# Editing a nanobody against a bacterial ester cyclase

Target, a bacterial ester cyclase: MAADAGILIQRWFEEVWNQKRIEAMEELSSPDAISHGHTAQPIGMAEFREFARSMQAAFPDIHFTLEKPVVEGDRAAAFWRAEMTHMGTFLGIPATGGKVSIHGIAMGREQGGKMVESWNSWDQMGLMQQIGAVSPPLMF

Starting nanobody (both chains numbered sequentially): QVQLQESGGGLVQAGGSLRLSCAVSGITVSKYNMYWYRQAPGKQRELVAIIAIEGRTKYADSAKGRFTISRDNTKNTVYLQMDNLKPEDTAVYYCNALNEYGSYWGQGTQVTVSS

This is the structural model for those sequences.
């Protein structure tokens, strides 16, 4: 029984990010899944896990809220907002205690009931500005 | 070999108090963000409280003013003091430790608040 891409994207944000259920990555995604939009090159699940852990360590209260996904065929896209507090060091910037609000869009492609590819466009510059960093975008 | 062991749950009447403990071995609590989560039957797990590595705390709206997270680094233990308990606080409570190198969960302790 295949889940549609809209359900998978909603479960991804709720379970992996909001509930910090890291094991949900393997339940929801193919082991060969790739993710675009975090660096100049796509990353795999291992790199995404490290990225997520780094974000969660620096922003331990990070919480995503999604608009209803738009679904067509094996693809879904959703606008999201994230709220968090800068409570740990991120990219060398010590915790400021500042509140951070950013938004983005995620799109995912499903195959066989699992996510196999995602595209992410999110407010990386806004995050860096809100924590007081003047460093380049995360695209290095 | 990392172990987080919750205790202190049980049955309590509404308006009562409980203190949950999370005894930790295999890691040092002061190097991790420490969390309490809870999960009621049929519901998704939800955040209750955080104490960050640097000591800052944060609470879910449902917990503010009633619950207090704290840690004792000499005992490598994290606590959740729960006062003025309500039936809607009934859940399994989980301890979680997270930093950039690892994430660990306890087995949970049941809290049941009777009306």
């Amino acid at each position: 029984m295949a889940a549609d891409a809209g359900i998978l994207i909603q479960r991804w944000f709720e379970e992996v990010w909001n509930q910090k259920r890291i094991e949900a990555m393997e339940e929801l995604s193919s082991p060969d899944a790739i993710s675009h939009g975090h660096t100049a090159q796509p990353i795999g699940m291992a790199e995404f896990r490290e990225f997520a852990r780094s974000m969660q360590a620096a922003f331990p209260d990070i919480h995503f809220t999604l608009e209803k996904p738009v679904v067509e065929g094996d693809r879904a896209a959703a606008f999201w907002r994230a709220e968090m507090t800068h409570m740990g060091t991120f990219l060398g910037i010590p915790a400021t205690g500042g509140k951070v609000s950013i938004h983005g869009i995620a799109m995912g492609r499903e195959q066989g009931g699992k996510m196999v590819e995602s595209w992410n466009s999110w407010d990386q510059m806004g995050l860096m500005q809100q924590i007081g960093a003047v460093s380049p975008p995360l695209m290095f | 070999q990392v172990q987080l062991q919750e205790s202190g749950g049980g049955l309590v009447q509404a308006g009562g108090s409980l203190r949950l403990s999370c005894a930790v071995s295999g890691i040092t609590v002061s190097k991790y963000n420490m969390y309490w989560y809870r999960q009621a039957p049929g519901k998704q797990r939800e955040l209750v409280a955080i104490i960050a590595i640097e000591g800052r705390t944060k609470y879910a709206d449902s917990a503010k003013g009633r619950f207090t997270i704290s840690r004792d680094n000499t005992k490598n233990t994290v606590y959740l003091q729960m006062d003025n308990l309500k039936p809607e606080d009934t859940a399994v409570y989980y301890c979680n430790a997270l930093n950039e190198y690892g994430s660990y969960w306890g087995q949970g302790t049941q809290v049941t608040v009777s009306s």

Nothing here was assayed; all structures and effects on binding are a model's predictions.

## Round 1: L98F

The binder's Leu98, in CDR3, rested against Gln56 and Ala57 on a target helix. With L98F, the nanobody was predicted to bind less strongly, so the starting design remained the reference. The variant could not be placed reliably on the target, leaving no contacts to explain the loss.

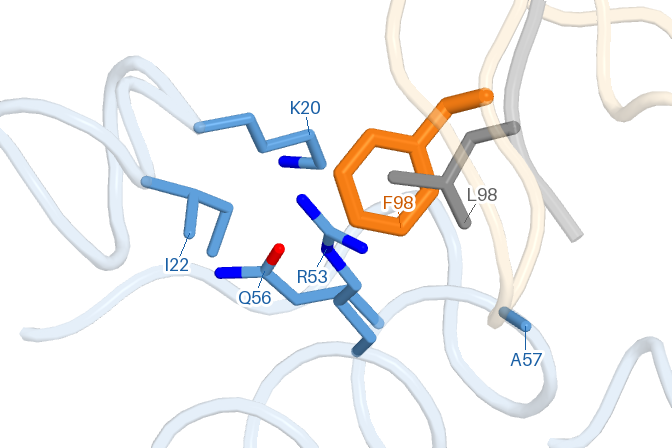
L98F, with the old side chain in gray, the new one in orange, and target Lys20, Ile22, Arg53, Gln56 and Ala57 in blue. Dashes in these pictures mark polar contacts in a single prediction; the text follows the consensus of the predictions, so the two can differ.

## Round 2: L98V

L98V put a shorter, beta-branched side chain where leucine had touched target Gln56 and Ala57. It yielded a looser binder in the model and was dropped. No dependable pose emerged, though valine may simply have been too short to reach the helix.

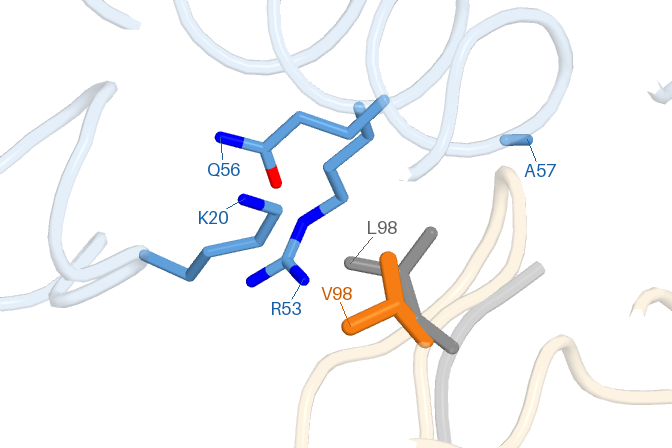
L98V beside target Lys20, Arg53, Gln56 and Ala57.

## Round 3: L98F and S103D

L98F returned alongside S103D, also in CDR3. Leu98 touched target Gln56 and Ala57, while Ser103 had no steady partner. When both edits went in, predicted affinity rose, and this design became the reference.

Phe98 kept leucine's contacts and added target Lys20 and Arg53. Asp103 only grazed target Lys20, Ile22 and Arg53, and binder Asn96 gained a hydrogen bond to Lys20. Since L98F alone had lost ground, the ring apparently needed Asp103, whose negative charge may have helped settle the loop near those basic residues.

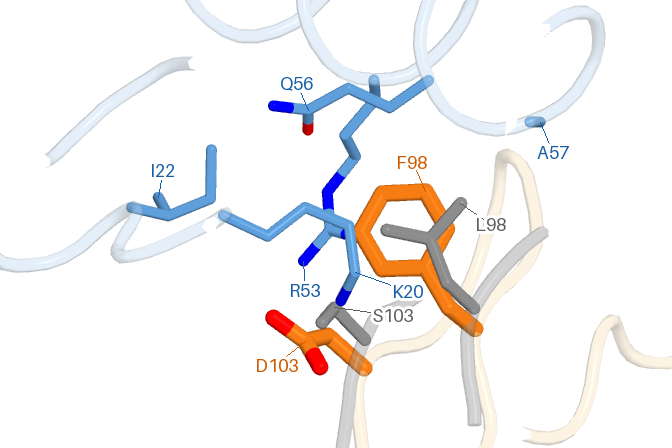
L98F and S103D with target Lys20, Ile22, Arg53, Gln56 and Ala57.

## Round 4: Y35A and I50Q

Tyr35 in CDR1 lay against target Lys20 and Pro60, and Ile50 in CDR2 against Pro60 and Asp61. Swapped into the reference, Y35A and I50Q severely impaired modelled binding and were discarded. There was no reliable pose. Both edits removed nonpolar surface around the target's proline, a plausible cause, but their shares could not be separated.

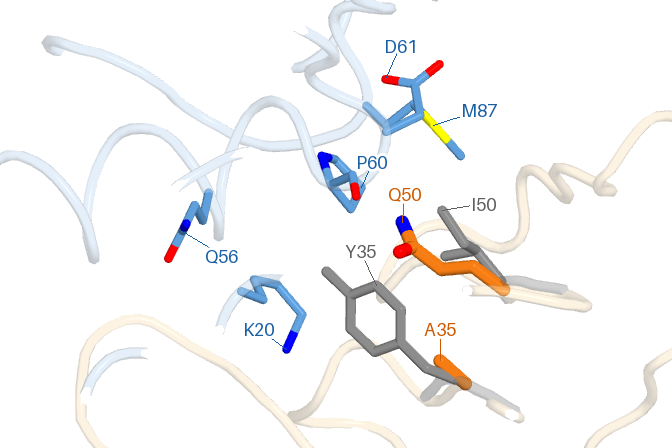
Y35A and I50Q, laid onto the earlier design's pose, near target Lys20, Pro60 and Asp61.

## Round 5: R56M

Arg56 in CDR2 touched only target Gly97. R56M rendered the nanobody a more potent binder in the prediction and was carried into the reference.

Met56 reached target Met87 and Ala95 as well as Gly97. Elsewhere, a hydrogen bond to target Gln19 passed from binder Gln44 to the backbone of binder Arg45. A flexible, uncharged side chain probably suited the largely nonpolar patch better than arginine had.

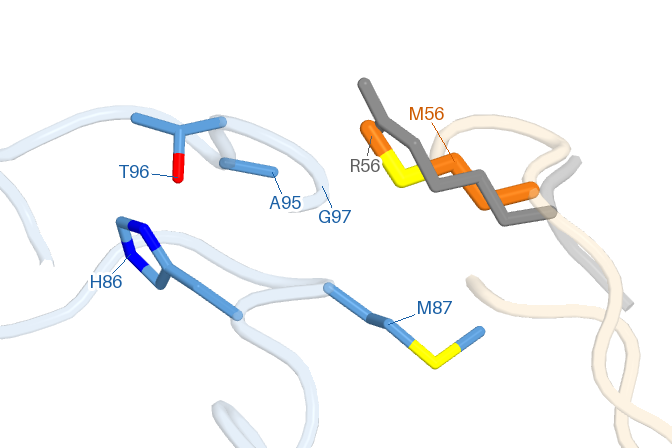
R56M against target His86, Met87, Ala95, Thr96 and Gly97.

## Round 6: E54Y

Glu54 in CDR2 made only glancing contact with target Met87, Thr89 and Ala95. Per the model, E54Y greatly impaired recognition of the target, and the reference stood. Tyr54 merely brushed Thr89. Such faint contacts did not explain so large a loss, although the ring may have fitted poorly beside this target loop.

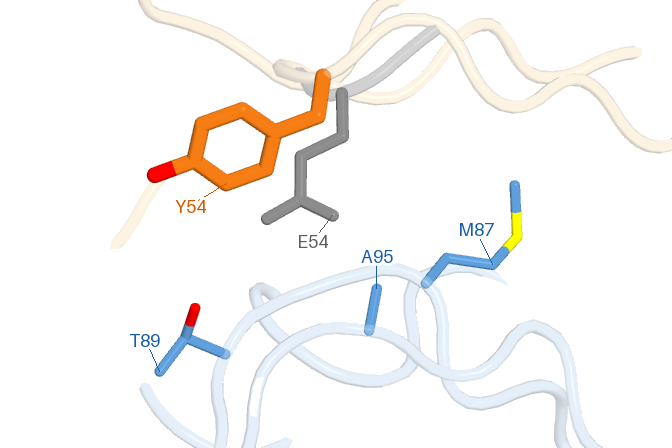
E54Y near target Met87, Thr89 and Ala95.

## Round 7: Y35R and A52V

Binder Tyr35 touched target Lys20 and Pro60 and hydrogen-bonded to the proline's backbone, while Ala52 in CDR2 sat against target Met87. Edited by Y35R and A52V, the nanobody was expected to bind far less strongly, and neither edit was kept.

The model found no convincing placement. Arginine would have brought positive charge near target Lys20, and valine might have crowded Met87; either could have been responsible.

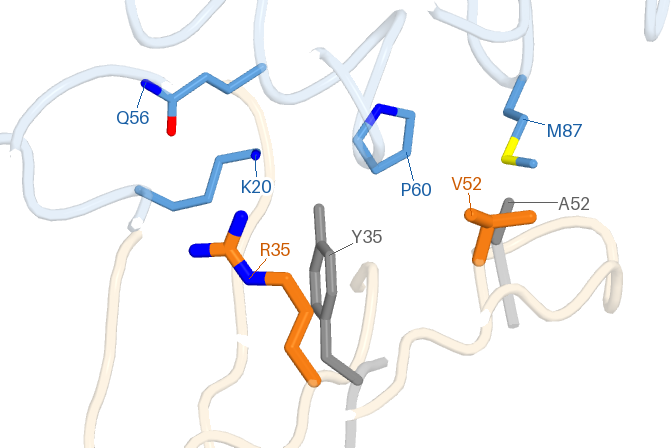
Y35R and A52V with target Lys20, Gln56, Pro60 and Met87.

## Round 8: A52S and G102P

Binder Ala52 contacted target Met87, and Gly102 in CDR3 skimmed target Arg53. Applied together, A52S and G102P yielded a much tighter predicted binder, which became the reference.

Ser52 stayed against Met87 and added a hydrogen bond to its backbone, while Pro102 lightly touched target Ile22 and Glu23. Binder Ile50 now reached Met87, binder Glu54 met target Gly88, and binder Asn99 hydrogen-bonded to target Arg53, though binder Arg45 lost its bonds to target Gln19. Serine probably supplied a polar anchor with little added bulk, and proline may have stiffened CDR3 in a useful shape. Neither was tried alone.

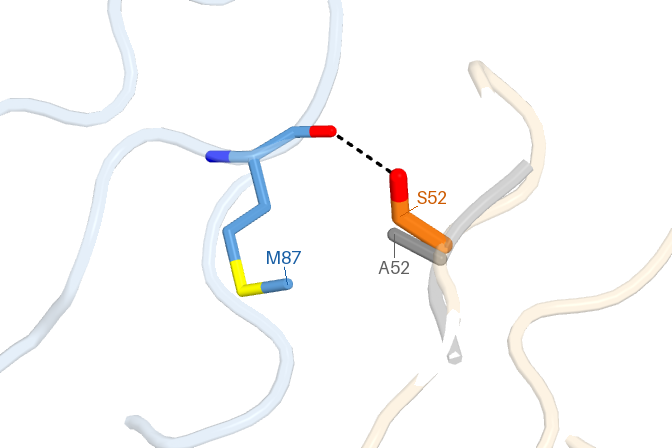
A52S next to target Met87.

## Round 9: F98T

Binder Phe98 spanned target Lys20, Arg53, Gln56 and Ala57. When F98T went in, computed affinity fell sharply, so phenylalanine stayed.

Thr98 scarcely reached Arg53, and binder Tyr37 and Asn96 lost their hydrogen bonds to Lys20. New links from binder Asn33 to the target's Gln56 backbone and from binder Asp103 to target Arg53 did not compensate. The ring seemed both to fill space and to support the polar contacts around it.

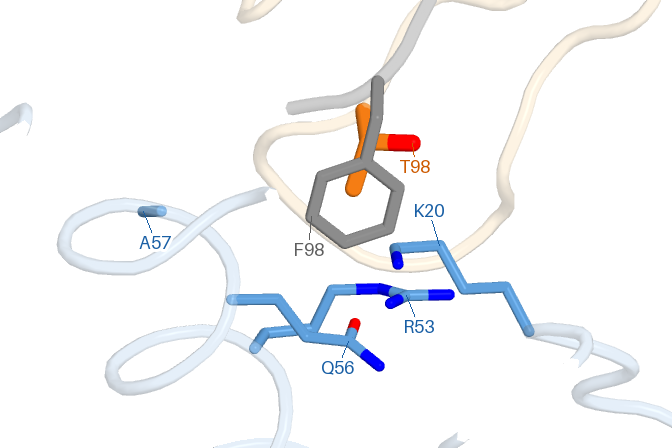
F98T facing target Lys20, Arg53, Gln56 and Ala57.

## Round 10: S52M and E100Y

Binder Ser52 hydrogen-bonded to the backbone of target Met87, whereas Glu100 in CDR3 only grazed target Arg53. Introduced into the reference, S52M and E100Y badly impaired predicted binding and were set aside. No trustworthy pose resulted. Methionine could not donate serine's hydrogen bond and may have been too large, but E100Y could also have contributed.

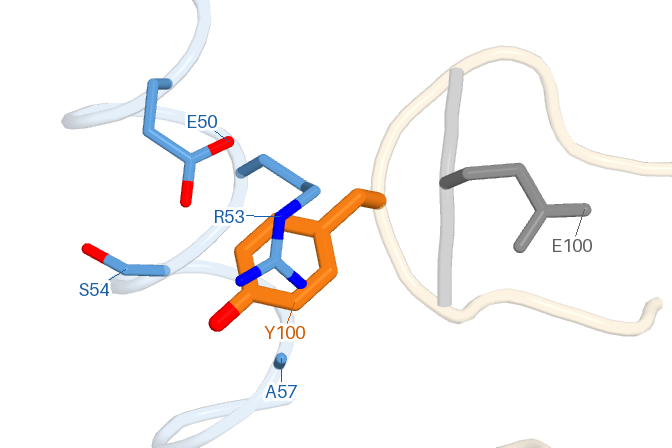
E100Y, laid onto the earlier design's pose, near target Glu50, Arg53, Ser54 and Ala57.

## Round 11: E54R and E100A

By now binder Glu54 lay against target Gly88 and hydrogen-bonded to the backbone and side chain of Thr89. Binder Glu100 still just brushed target Arg53. E54R and E100A rendered the nanobody far less potent at binding in the model, leaving the reference unchanged.

The pose was uncertain. Losing the Thr89 bonds was one possible cause; another was the shift toward positive charge against a site containing target Lys20 and Arg53.

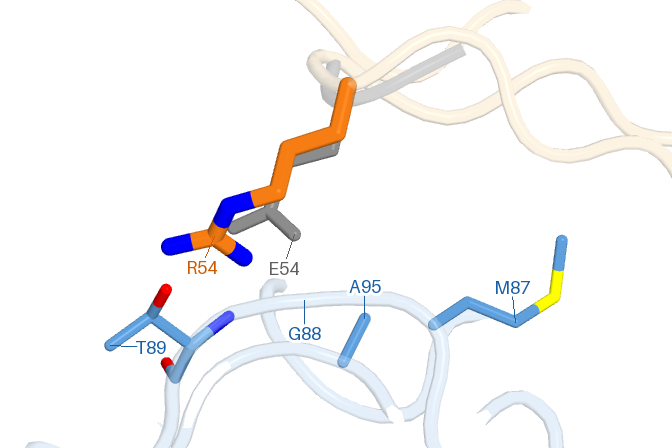
E54R, laid onto the earlier design's pose, beside target Met87, Gly88, Thr89 and Ala95.

## Round 12: M56T and F98N

Binder Met56 covered target Met87, Ala95, Thr96 and Gly97, and binder Phe98 covered target Lys20, Arg53, Gln56 and Ala57. According to the model, M56T with F98N greatly weakened recognition, and both were dropped. The variant had no settled pose. Shorter, polar side chains probably gave up packing at both patches, and round 9 had already shown that position 98 was sensitive.

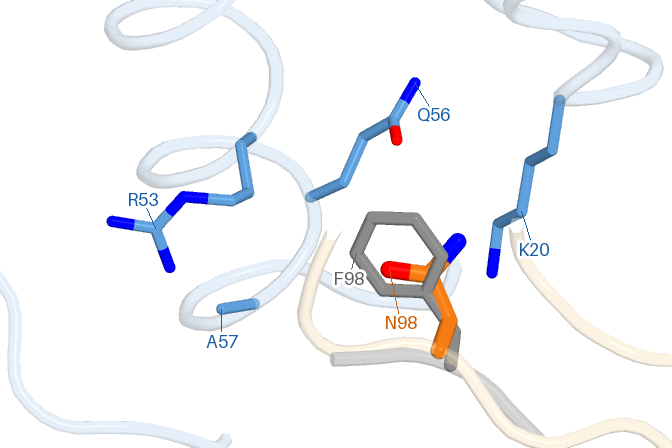
F98N with target Lys20, Arg53, Gln56 and Ala57.

## Round 13: M56I and P102D

M56I replaced the methionine lying across target Met87, Ala95, Thr96 and Gly97, and P102D the proline skimming target Ile22 and Glu23. So edited, the nanobody was predicted to bind far less strongly, and the reference was retained.

Ile56 kept only Met87 and Ala95. The backbone of Asp102 hydrogen-bonded to target Arg53, but binder Asn99 lost a bond to that arginine, and binder Tyr101 left target Lys20 and Ile22. Shorter reach at 56 and a rearranged CDR3 may both have mattered.

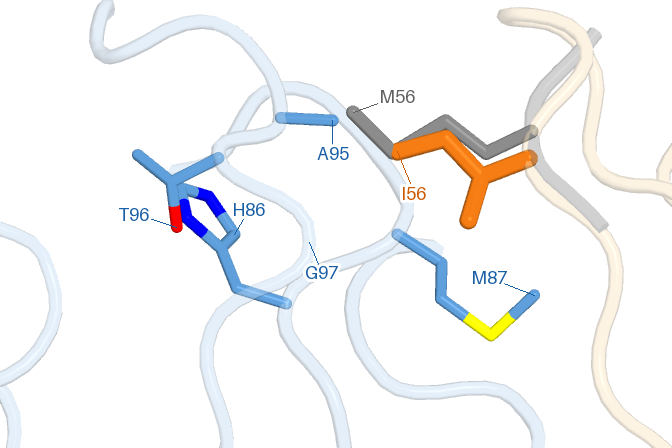
M56I near target His86, Met87, Ala95, Thr96 and Gly97.

## Round 14: K58R and P102D

Lys58 in CDR2 formed a salt bridge with target Asp61 and touched Met87, while binder Pro102 grazed target Ile22 and Glu23. K58R and P102D, applied to the reference, yielded a looser predicted binder and were not kept.

Arg58 preserved the salt bridge and hydrogen-bonded to target Thr85, but sat near the like charge of target Lys99. Asp102 again bonded to target Arg53 through its backbone, as binder Asn99 lost a bond there and binder Tyr101 left target Lys20. That repetition cast suspicion on P102D without isolating it.

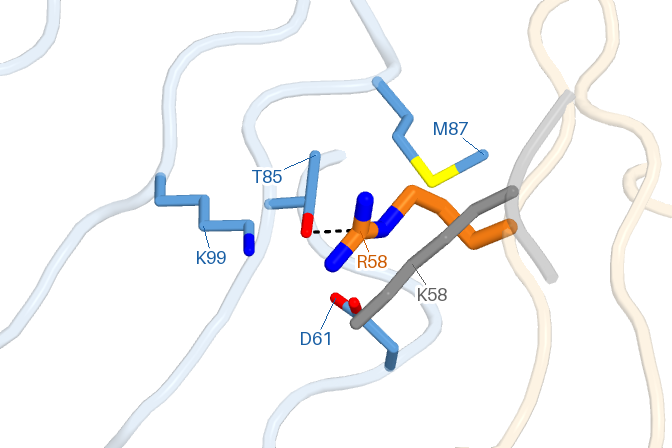
K58R among target Asp61, Thr85, Met87 and Lys99.

## Round 15: I50F and K58V

Binder Ile50 nestled against target Pro60, Asp61 and Met87, and binder Lys58 paired with that aspartate. With I50F and K58V in place, modelled affinity fell steeply, and both were rejected. No clear pose was available. Valine could not form the salt bridge, and phenylalanine may have overfilled isoleucine's space.

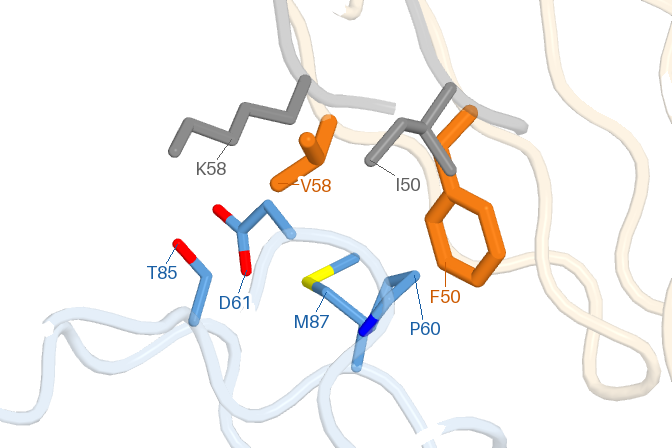
K58V and I50F with target Pro60, Asp61, Thr85 and Met87.

## Round 16: N96E and D103I

Both CDR3 residues engaged target Lys20, Asn96 by a hydrogen bond and Asp103 by packing and a salt bridge. Swapped in together, N96E and D103I left predicted binding about the same, so the reference stayed.

Glu96 took over the salt bridge, and Ile103 still leaned on the lysine. Binder Tyr101 gained hydrogen bonds to target Gln56 and the Arg53 backbone but left target Ala52. The negative charge apparently could serve Lys20 from either position.

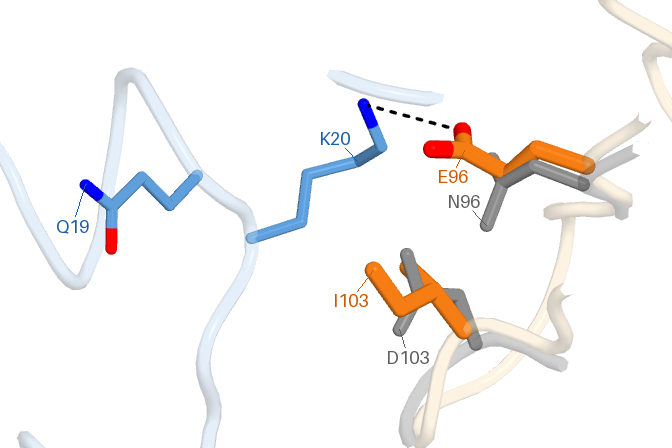
D103I and N96E beside target Gln19 and Lys20.

## Round 17: Y35F and Y101Q

Binder Tyr35 rested on target Pro60 and hydrogen-bonded to its backbone. Tyr101 in CDR3 spread over target Lys20, Ile22, Arg49, Ala52 and Arg53. Y35F and Y101Q rendered the nanobody a much weaker binder in the prediction and were discarded.

Phe35 still touched Pro60 but lacked the hydrogen bond. Gln101 hardly reached Arg53, and binder Asn99 lost its bonds to that residue. Both the missing hydroxyl at 35 and the missing ring at 101 could have contributed.

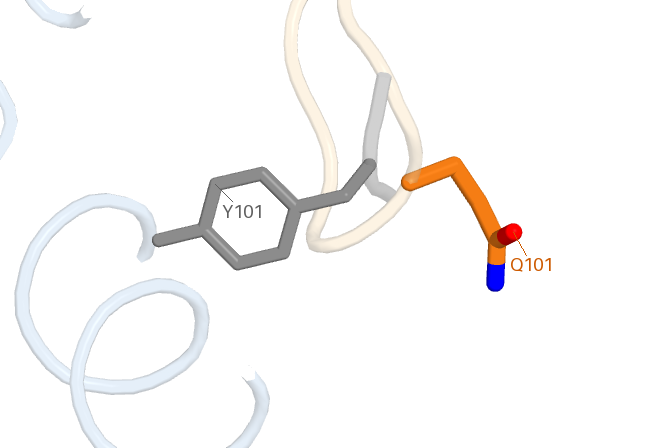
Y101Q, with the old binder laid onto the new pose and no target residue close enough to draw.

## What the predictions favored

The best design was the reference from round 8, which carried A52S, R56M, L98F, G102P and S103D. It had a confidently modelled interface and was predicted to bind far better than the starting nanobody.

Final sequence: QVQLQESGGGLVQAGGSLRLSCAVSGITVSKYNMYWYRQAPGKQRELVAIISIEGMTKYADSAKGRFTISRDNTKNTVYLQMDNLKPEDTAVYYCNAFNEYPDYWGQGTQVTVSS

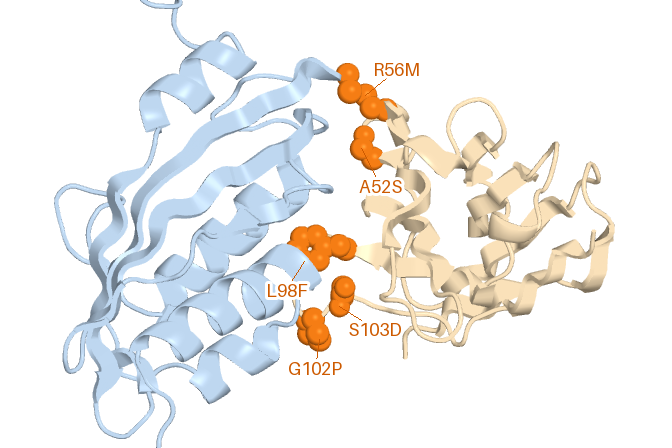
The whole final complex, with the target in pale blue, the binder in pale orange and the side chains that differ from the start as orange spheres.

Around target Lys20 and the helix bearing Arg53, the predictions favored aromatic packing backed by polar partners. The binder's Phe98 and Tyr101 supplied the rings, its Tyr37 and Asn96 hydrogen-bonded to the lysine, and its Asn99 held the arginine. Phe98 fared well only with an acid nearby, at 103 or alternatively 96, and Pro102 may have kept the loop in shape.

At target Pro60 and Asp61, the favored binder kept Asn33, Tyr35 with its hydroxyl, aliphatic Ile50 and positively charged Lys58. Along the target stretch from Met87 to Gly97, it offered a small hydrogen-bond donor at 52, glutamate at 54 and a long, flexible, nonpolar side chain at 56.

The clearest things to avoid were a small side chain at binder position 98 and tyrosine at 54. Paired edits also argued, less directly, against bulk at 52, arginine at 54, shorter branched residues at 56, and replacing Tyr35, Ile50, Lys58, Tyr101 or Pro102.